# Side-chain swaps in a nanobody against a core-binding domain protein

The target was a core-binding (CB) domain-containing protein from Acidobacteriota, possibly a single domain of it.

Target sequence: MTEMRKRMIESLQPAGFSERTQEAYVRAGRRLAEHYHKSPDLITEEELRQYFLYIKNVKKYARPTTTIALCGIKFFFEKTLGTRWDDL

Starting nanobody (VHH): EVQLLESGGGEVQPGGSLRLSCAASGFTFRNNFMSWYRQAPGKQREWVSVIMENGMTLYAESVKGRFTISRDNAKNTLYLQMSSLRAEDTAVYYCARHEIYYDGDVYESWGQGTLVTVKP

The site was mostly helical. The nanobody's CDR1 and CDR3 met target Ile68, with CDR3 also reaching Pro64 and Arg20. CDR2 stretched from target Phe17 and Thr21 to the helix carrying Cys71 and Lys74, while framework residues Tyr37 and Trp47 rested against target Arg63. All structures and binding effects here were computed, not measured.

## Asparagine 54 to leucine, tyrosine 102 to alanine

Predicted binding was reduced relative to the start. Asn54 in CDR2 had touched target Phe17, and Tyr102 in CDR3 had lain against target Arg20. Alanine offers arginine little surface, which may have mattered, but the variant could not be placed reliably on the target.

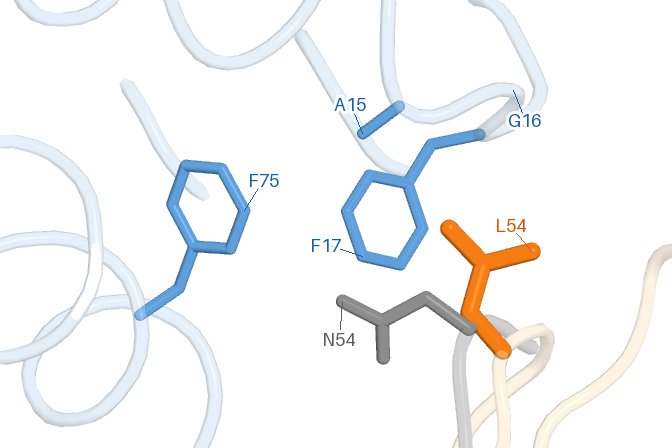
Asparagine 54 to leucine near target Phe17 and Phe75, with the old side chain gray, the new one orange and target residues blue. In every panel, a dashed line is a polar contact in that particular model; a bond that most other predictions lack is treated as absent in the text.

## Phenylalanine 33 to tryptophan, valine 106 to tyrosine

The predicted effect was strongly negative. Phe33 in CDR1 and Val106 in CDR3 had shared target Ile68, with the valine also covering Pro64. Enlarging both may have crowded that patch, although no dependable model of the complex emerged to check this.

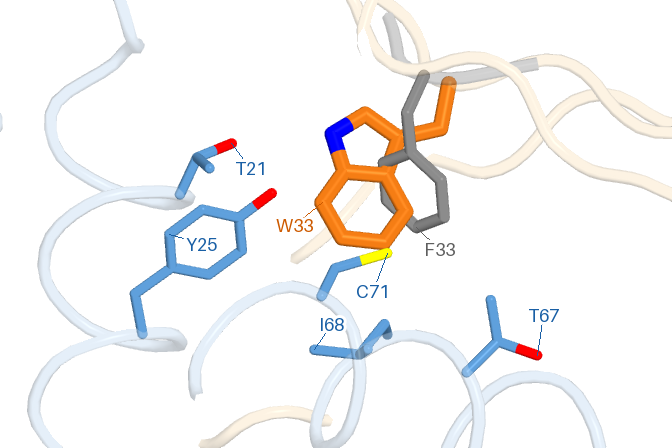
Phenylalanine 33 to tryptophan beside target Tyr25, Ile68 and Cys71.

## Isoleucine 100 to glutamine, tyrosine 102 to threonine

Predicted affinity fell sharply. In CDR3, Ile100 had contacted target Thr21, Ala24 and Ile68, and Tyr102 had met Arg20. Both swaps removed nonpolar surface, a plausible cost, but the new contacts remained uncertain.

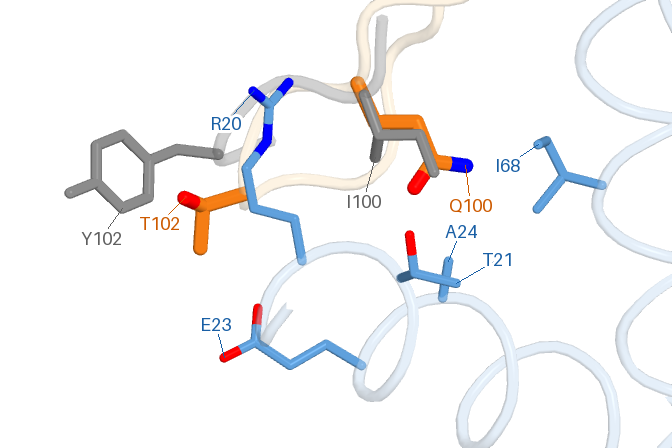
Isoleucine 100 to glutamine and tyrosine 102 to threonine, with target Arg20, Ala24 and Ile68.

## Phenylalanine 33 to threonine, tyrosine 101 to aspartate, tyrosine 102 to glutamate

Predicted binding improved, and this variant replaced the start as the current lead. Glu102 stayed against target Arg20 and added a salt bridge, whereas Asp101 only grazed that arginine, as the tyrosine had. Thr33 still touched target Ile68.

Elsewhere in CDR3, His98 gained target Thr67 and Ile68, and Ile100 traded its contacts with Ala24 and Ile68 for a backbone hydrogen bond to Arg20. Charge pairing is an attractive explanation, but the three swaps were not tested separately.

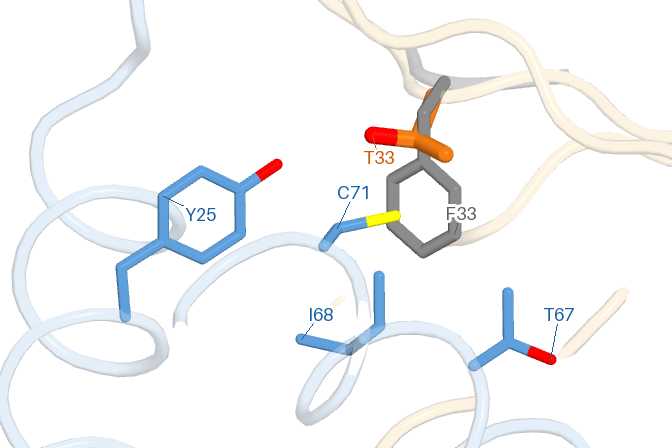
Phenylalanine 33 to threonine near target Tyr25, Thr67 and Ile68.

## Glutamate 53 to methionine, glutamate 102 to aspartate

This pair had a large negative predicted effect. Glu53 in CDR2 had touched target Phe17 and hydrogen-bonded to Thr21, a bond methionine is poorly suited to make. Aspartate kept the charge at 102 but shortened the reach toward target Arg20. Without a trustworthy bound structure, either explanation remained a guess.

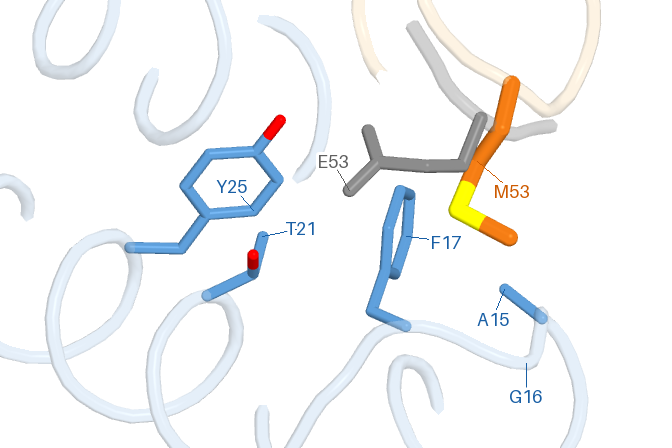
Glutamate 53 to methionine beside target Phe17, Thr21 and Tyr25.

## Aspartate 101 to tyrosine, valine 106 to tryptophan

Predicted binding was greatly reduced. Asp101 had only brushed target Arg20, while Val106 had nestled against target Pro64, Thr65 and Ile68. Tryptophan may have been too bulky there, though the variant's placement was unresolved and it also lost a negative charge.

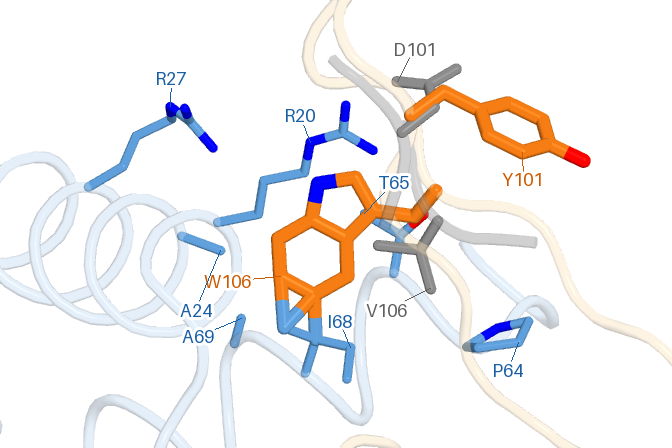
Valine 106 to tryptophan and aspartate 101 to tyrosine, with target Arg20, Pro64 and Ile68.

## Methionine 56 to isoleucine, glutamate 102 to glutamine

Predicted affinity fell. Met56 in CDR2 had spanned target Lys74, Phe75, Glu78 and Lys79, but the shorter, branched isoleucine reached only the lysines. Neutral Gln102 lost the salt bridge and hardly met target Arg20. Both reach and charge may have counted.

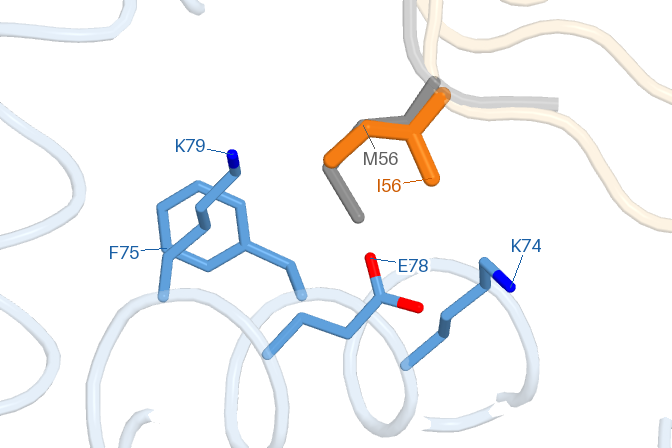
Methionine 56 to isoleucine near target Lys74, Phe75, Glu78 and Lys79.

## Histidine 98 to tyrosine, glutamate 108 to valine

The predicted effect was positive, and both CDR3 swaps were carried forward. Tyr98 kept histidine's contacts with target Thr67 and Ile68 and extended to Pro64, which Val108 touched as the glutamate had. Ile100 shifted from target Thr21 to Ala24. An aromatic ring and a small aliphatic side chain plausibly made better surroundings for the nonpolar proline.

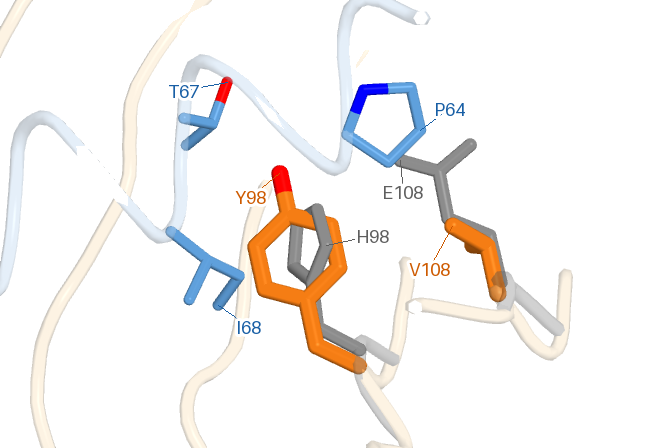
Histidine 98 to tyrosine and glutamate 108 to valine, around target Pro64, Thr67 and Ile68.

## Asparagine 31 to glycine, asparagine 54 to proline

Against the new lead, predicted binding was reduced. Position 31 in CDR1 skimmed the target with either residue, but Pro54 gave up the contact with target Phe17. Hydrogen bonds from Glu53 to target Thr21 and from the Thr57 backbone to target Lys74 also disappeared, suggesting that proline's restricted backbone may have disturbed CDR2.

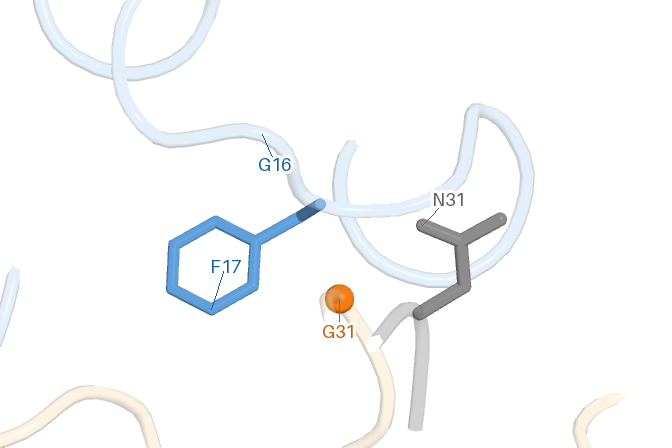
Asparagine 31 to glycine beside target Gly16 and Phe17.

## Methionine 56 to aspartate, valine 106 to alanine

These swaps lowered predicted affinity. Asp56 lost methionine's packing and sat near target Glu78, where like charges probably repelled. Ala106 gained a backbone hydrogen bond to target Thr65 but no longer reached Ile68. Glu53 added bonds to target Ser18, while Thr57 lost its bond to target Lys74.

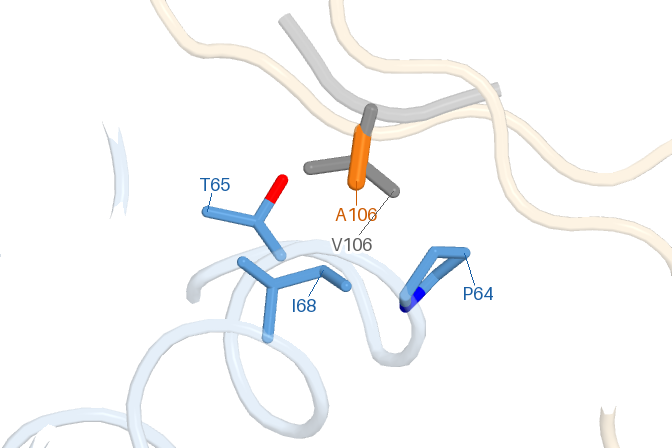
Valine 106 to alanine near target Pro64, Thr65 and Ile68.

## Valine 50 to leucine, valine 106 to tyrosine

A steep fall in predicted affinity followed. Tyr106 kept valine's partners and added target Ala24 and a hydrogen bond to Arg27, while Leu50 in CDR2 retained target Cys71 but lost Thr67. Trp47 left target Arg63, and the Glu53 and Thr57 hydrogen bonds broke. The added bulk may have shifted the nanobody, so that local gains cost contacts elsewhere.

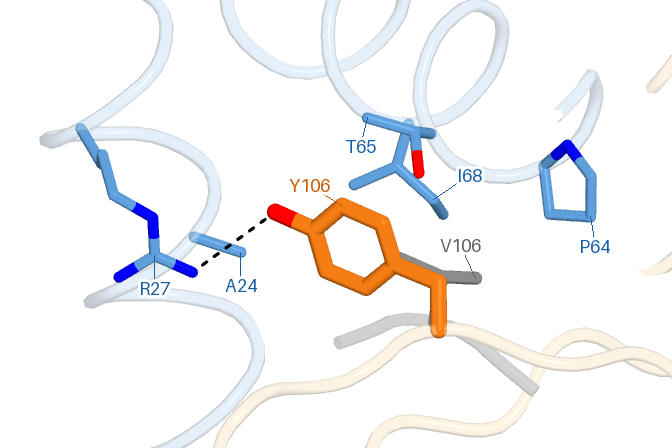
Valine 106 to tyrosine among target Ala24, Arg27, Pro64 and Ile68.

## Asparagine 54 to glycine, tyrosine 98 to histidine

The predicted effect was large and negative. Gly54 scarcely reached target Phe17, and Thr57 lost its bond to target Lys74. Yet His98 touched the same residues as the tyrosine, and Glu53 gained contacts, so the size of the drop was not well explained.

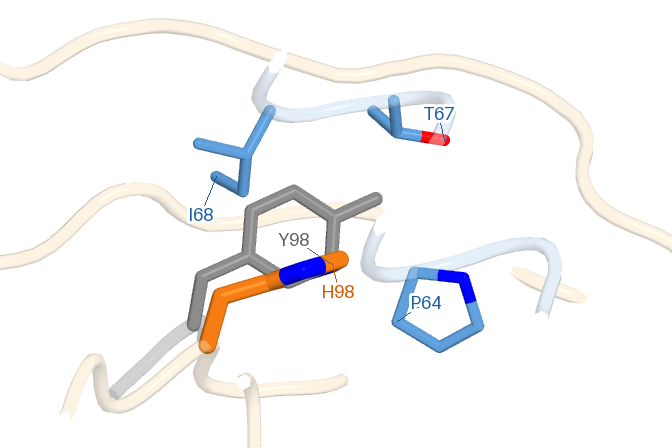
Tyrosine 98 to histidine beside target Pro64, Thr67 and Ile68.

## Valine 50 to methionine, methionine 56 to glutamate, valine 108 to tyrosine

Predicted binding was reduced. Met50 and Tyr108 kept their predecessors' partners. Glu56 formed a salt bridge with target Lys79 but also approached Glu78 and lost methionine's packing, probably a poor trade. Trp47, Thr57 and Leu58 lost their respective links to target Arg63, Lys74 and Leu70.

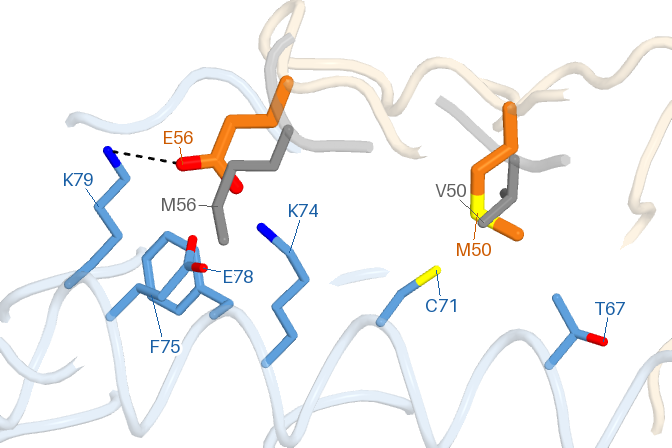
Methionine 56 to glutamate and valine 50 to methionine, with target Cys71, Glu78 and Lys79.

## Threonine 33 to leucine, glutamate 53 to threonine, aspartate 101 to tyrosine

Predicted affinity fell far below that of the current lead. There, Thr33 had hydrogen-bonded to target Tyr25 and Glu53 to target Thr21. Leu33 kept only target Ile68, Thr53 merely brushed target Gly16 and Phe17, and position 101 remained peripheral. Losing both polar contacts to one helix was a likely contributor.

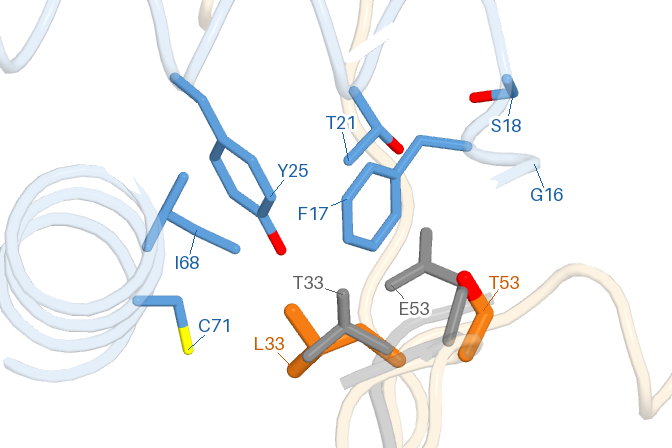
Threonine 33 to leucine and glutamate 53 to threonine, near target Phe17, Thr21, Tyr25 and Ile68.

## Asparagine 54 to methionine, valine 108 to tryptophan

Here the predicted effect was negative. Both larger side chains reached further, Met54 adding target Lys79 and Trp108 adding target Ala62 and Arg63. However, Trp47 lost that same arginine, and the Glu53 and Thr57 hydrogen bonds vanished. The new contacts seem to have displaced more useful ones.

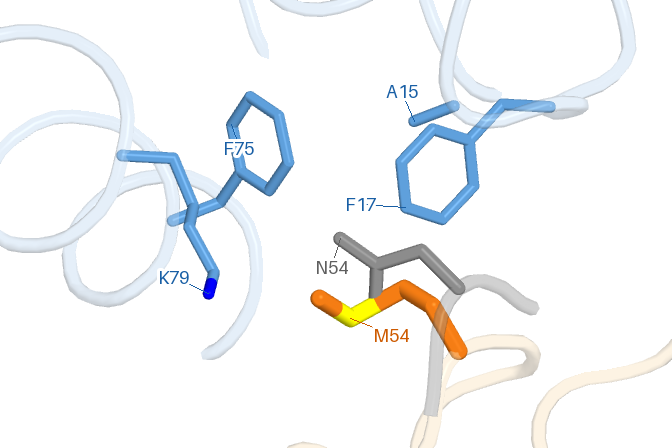
Asparagine 54 to methionine beside target Phe17, Phe75 and Lys79.

## Threonine 33 to phenylalanine, methionine 52 to aspartate

Predicted affinity rose, making this the current lead. Phe33 gave up threonine's hydrogen bond but lay against target Thr21, Tyr25, Ile68 and Cys71. In CDR2, Met52 had touched target Phe17, Cys71 and Lys74; Asp52 kept Phe17 and took over the bond to Tyr25. Glu53 gained bonds to target Ser18, although Met56 withdrew from target Glu78 and Lys79.

The swaps may have been complementary, with the ring filling space and the aspartate satisfying the tyrosine hydroxyl. Phenylalanine had been removed in an earlier improved variant, so its value may depend on its neighbors.

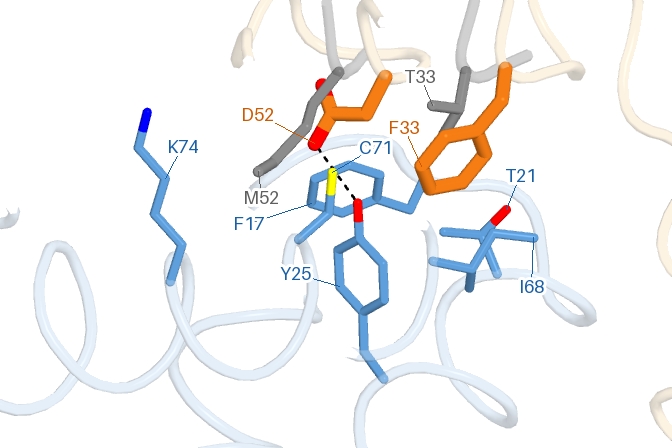
Threonine 33 to phenylalanine and methionine 52 to aspartate, among target Phe17, Tyr25, Ile68 and Cys71.

## Glutamate 53 to aspartate, asparagine 54 to phenylalanine, valine 106 to isoleucine

Together these reduced predicted binding. Asp53 and Phe54 preserved the earlier contacts, and Ile106 added target Thr65. The only visible loss was the backbone hydrogen bond from Ile100 to target Arg20, so the contacts did not point to any one swap.

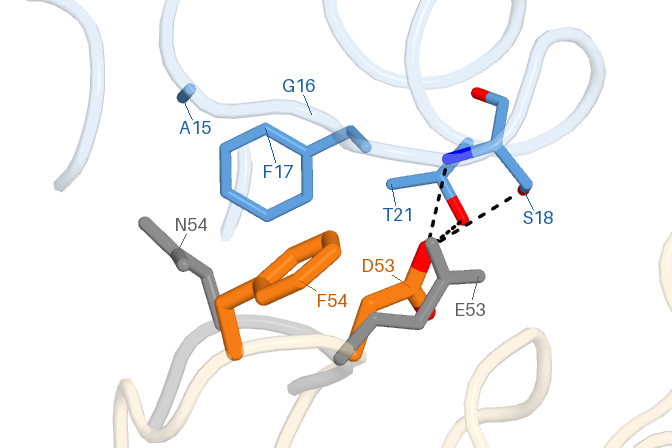
Glutamate 53 to aspartate and asparagine 54 to phenylalanine, near target Phe17, Ser18 and Thr21.

## Aspartate 52 to phenylalanine, tyrosine 98 to arginine

Predicted binding was much reduced, and no reliable complex emerged. Phenylalanine could not replace Asp52's hydrogen bond to target Tyr25. Arginine introduced a charge where Tyr98 had covered target Pro64, Thr67 and Ile68, probably a poor match for that largely nonpolar patch.

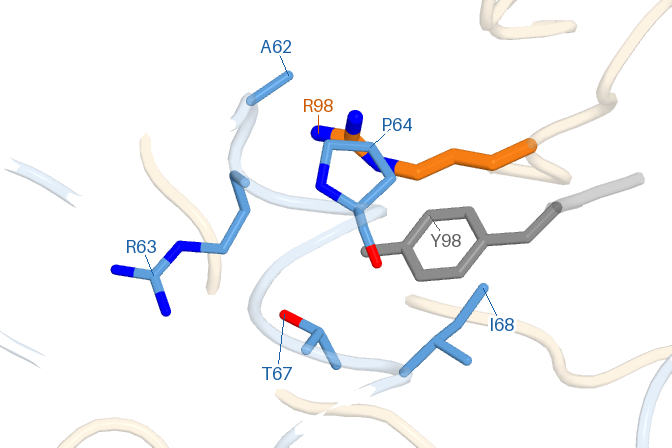
Tyrosine 98 to arginine, with the variant overlaid on the earlier design's pose, near target Arg63, Pro64 and Ile68.

## The resulting design and what the target wants

The best design was the variant that introduced threonine 33 to phenylalanine and methionine 52 to aspartate. It differed from the start at Asp52, Tyr98, Asp101, Glu102 and Val108. Its predicted binding was greatly improved over the start, with moderate confidence in the modelled interface.

Final sequence: EVQLLESGGGEVQPGGSLRLSCAASGFTFRNNFMSWYRQAPGKQREWVSVIDENGMTLYAESVKGRFTISRDNAKNTLYLQMSSLRAEDTAVYYCARYEIDEDGDVYVSWGQGTLVTVKP

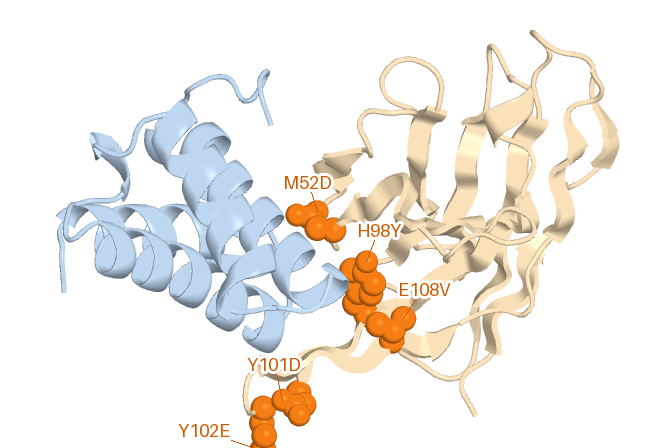
The whole final complex, with the target pale blue, the nanobody pale orange and side chains that differ from the start as orange spheres.

The predictions favored a nonpolar center, with aromatic Phe33 and Tyr98 and compact Val106 and Val108 covering the target's Pro64 and Ile68 patch. Beside it they favored hydrogen-bond acceptors: Asp52 for target Tyr25, and Glu53 for target Ser18 and Thr21. Flexible Met56, the Thr57 backbone and Leu58 lined the target helix around Cys71 and Lys74, while Tyr37 and Trp47 met target Arg63.

Near target Arg20, the favored combination included acidic Asp101 and Glu102. The final model held that arginine through Ile100 packing and backbone bonds from positions 100 and 101, however, so the earlier salt bridge should not be assumed to persist.

The predictions disfavored every variant with an aromatic residue at 106, an acid at 56 near target Glu78, or a replacement for Glu53 or Asn54, although these swaps always came with others. Overall, they favored preserving the CDR2 hydrogen bonds over adding bulk that gained contacts at their expense.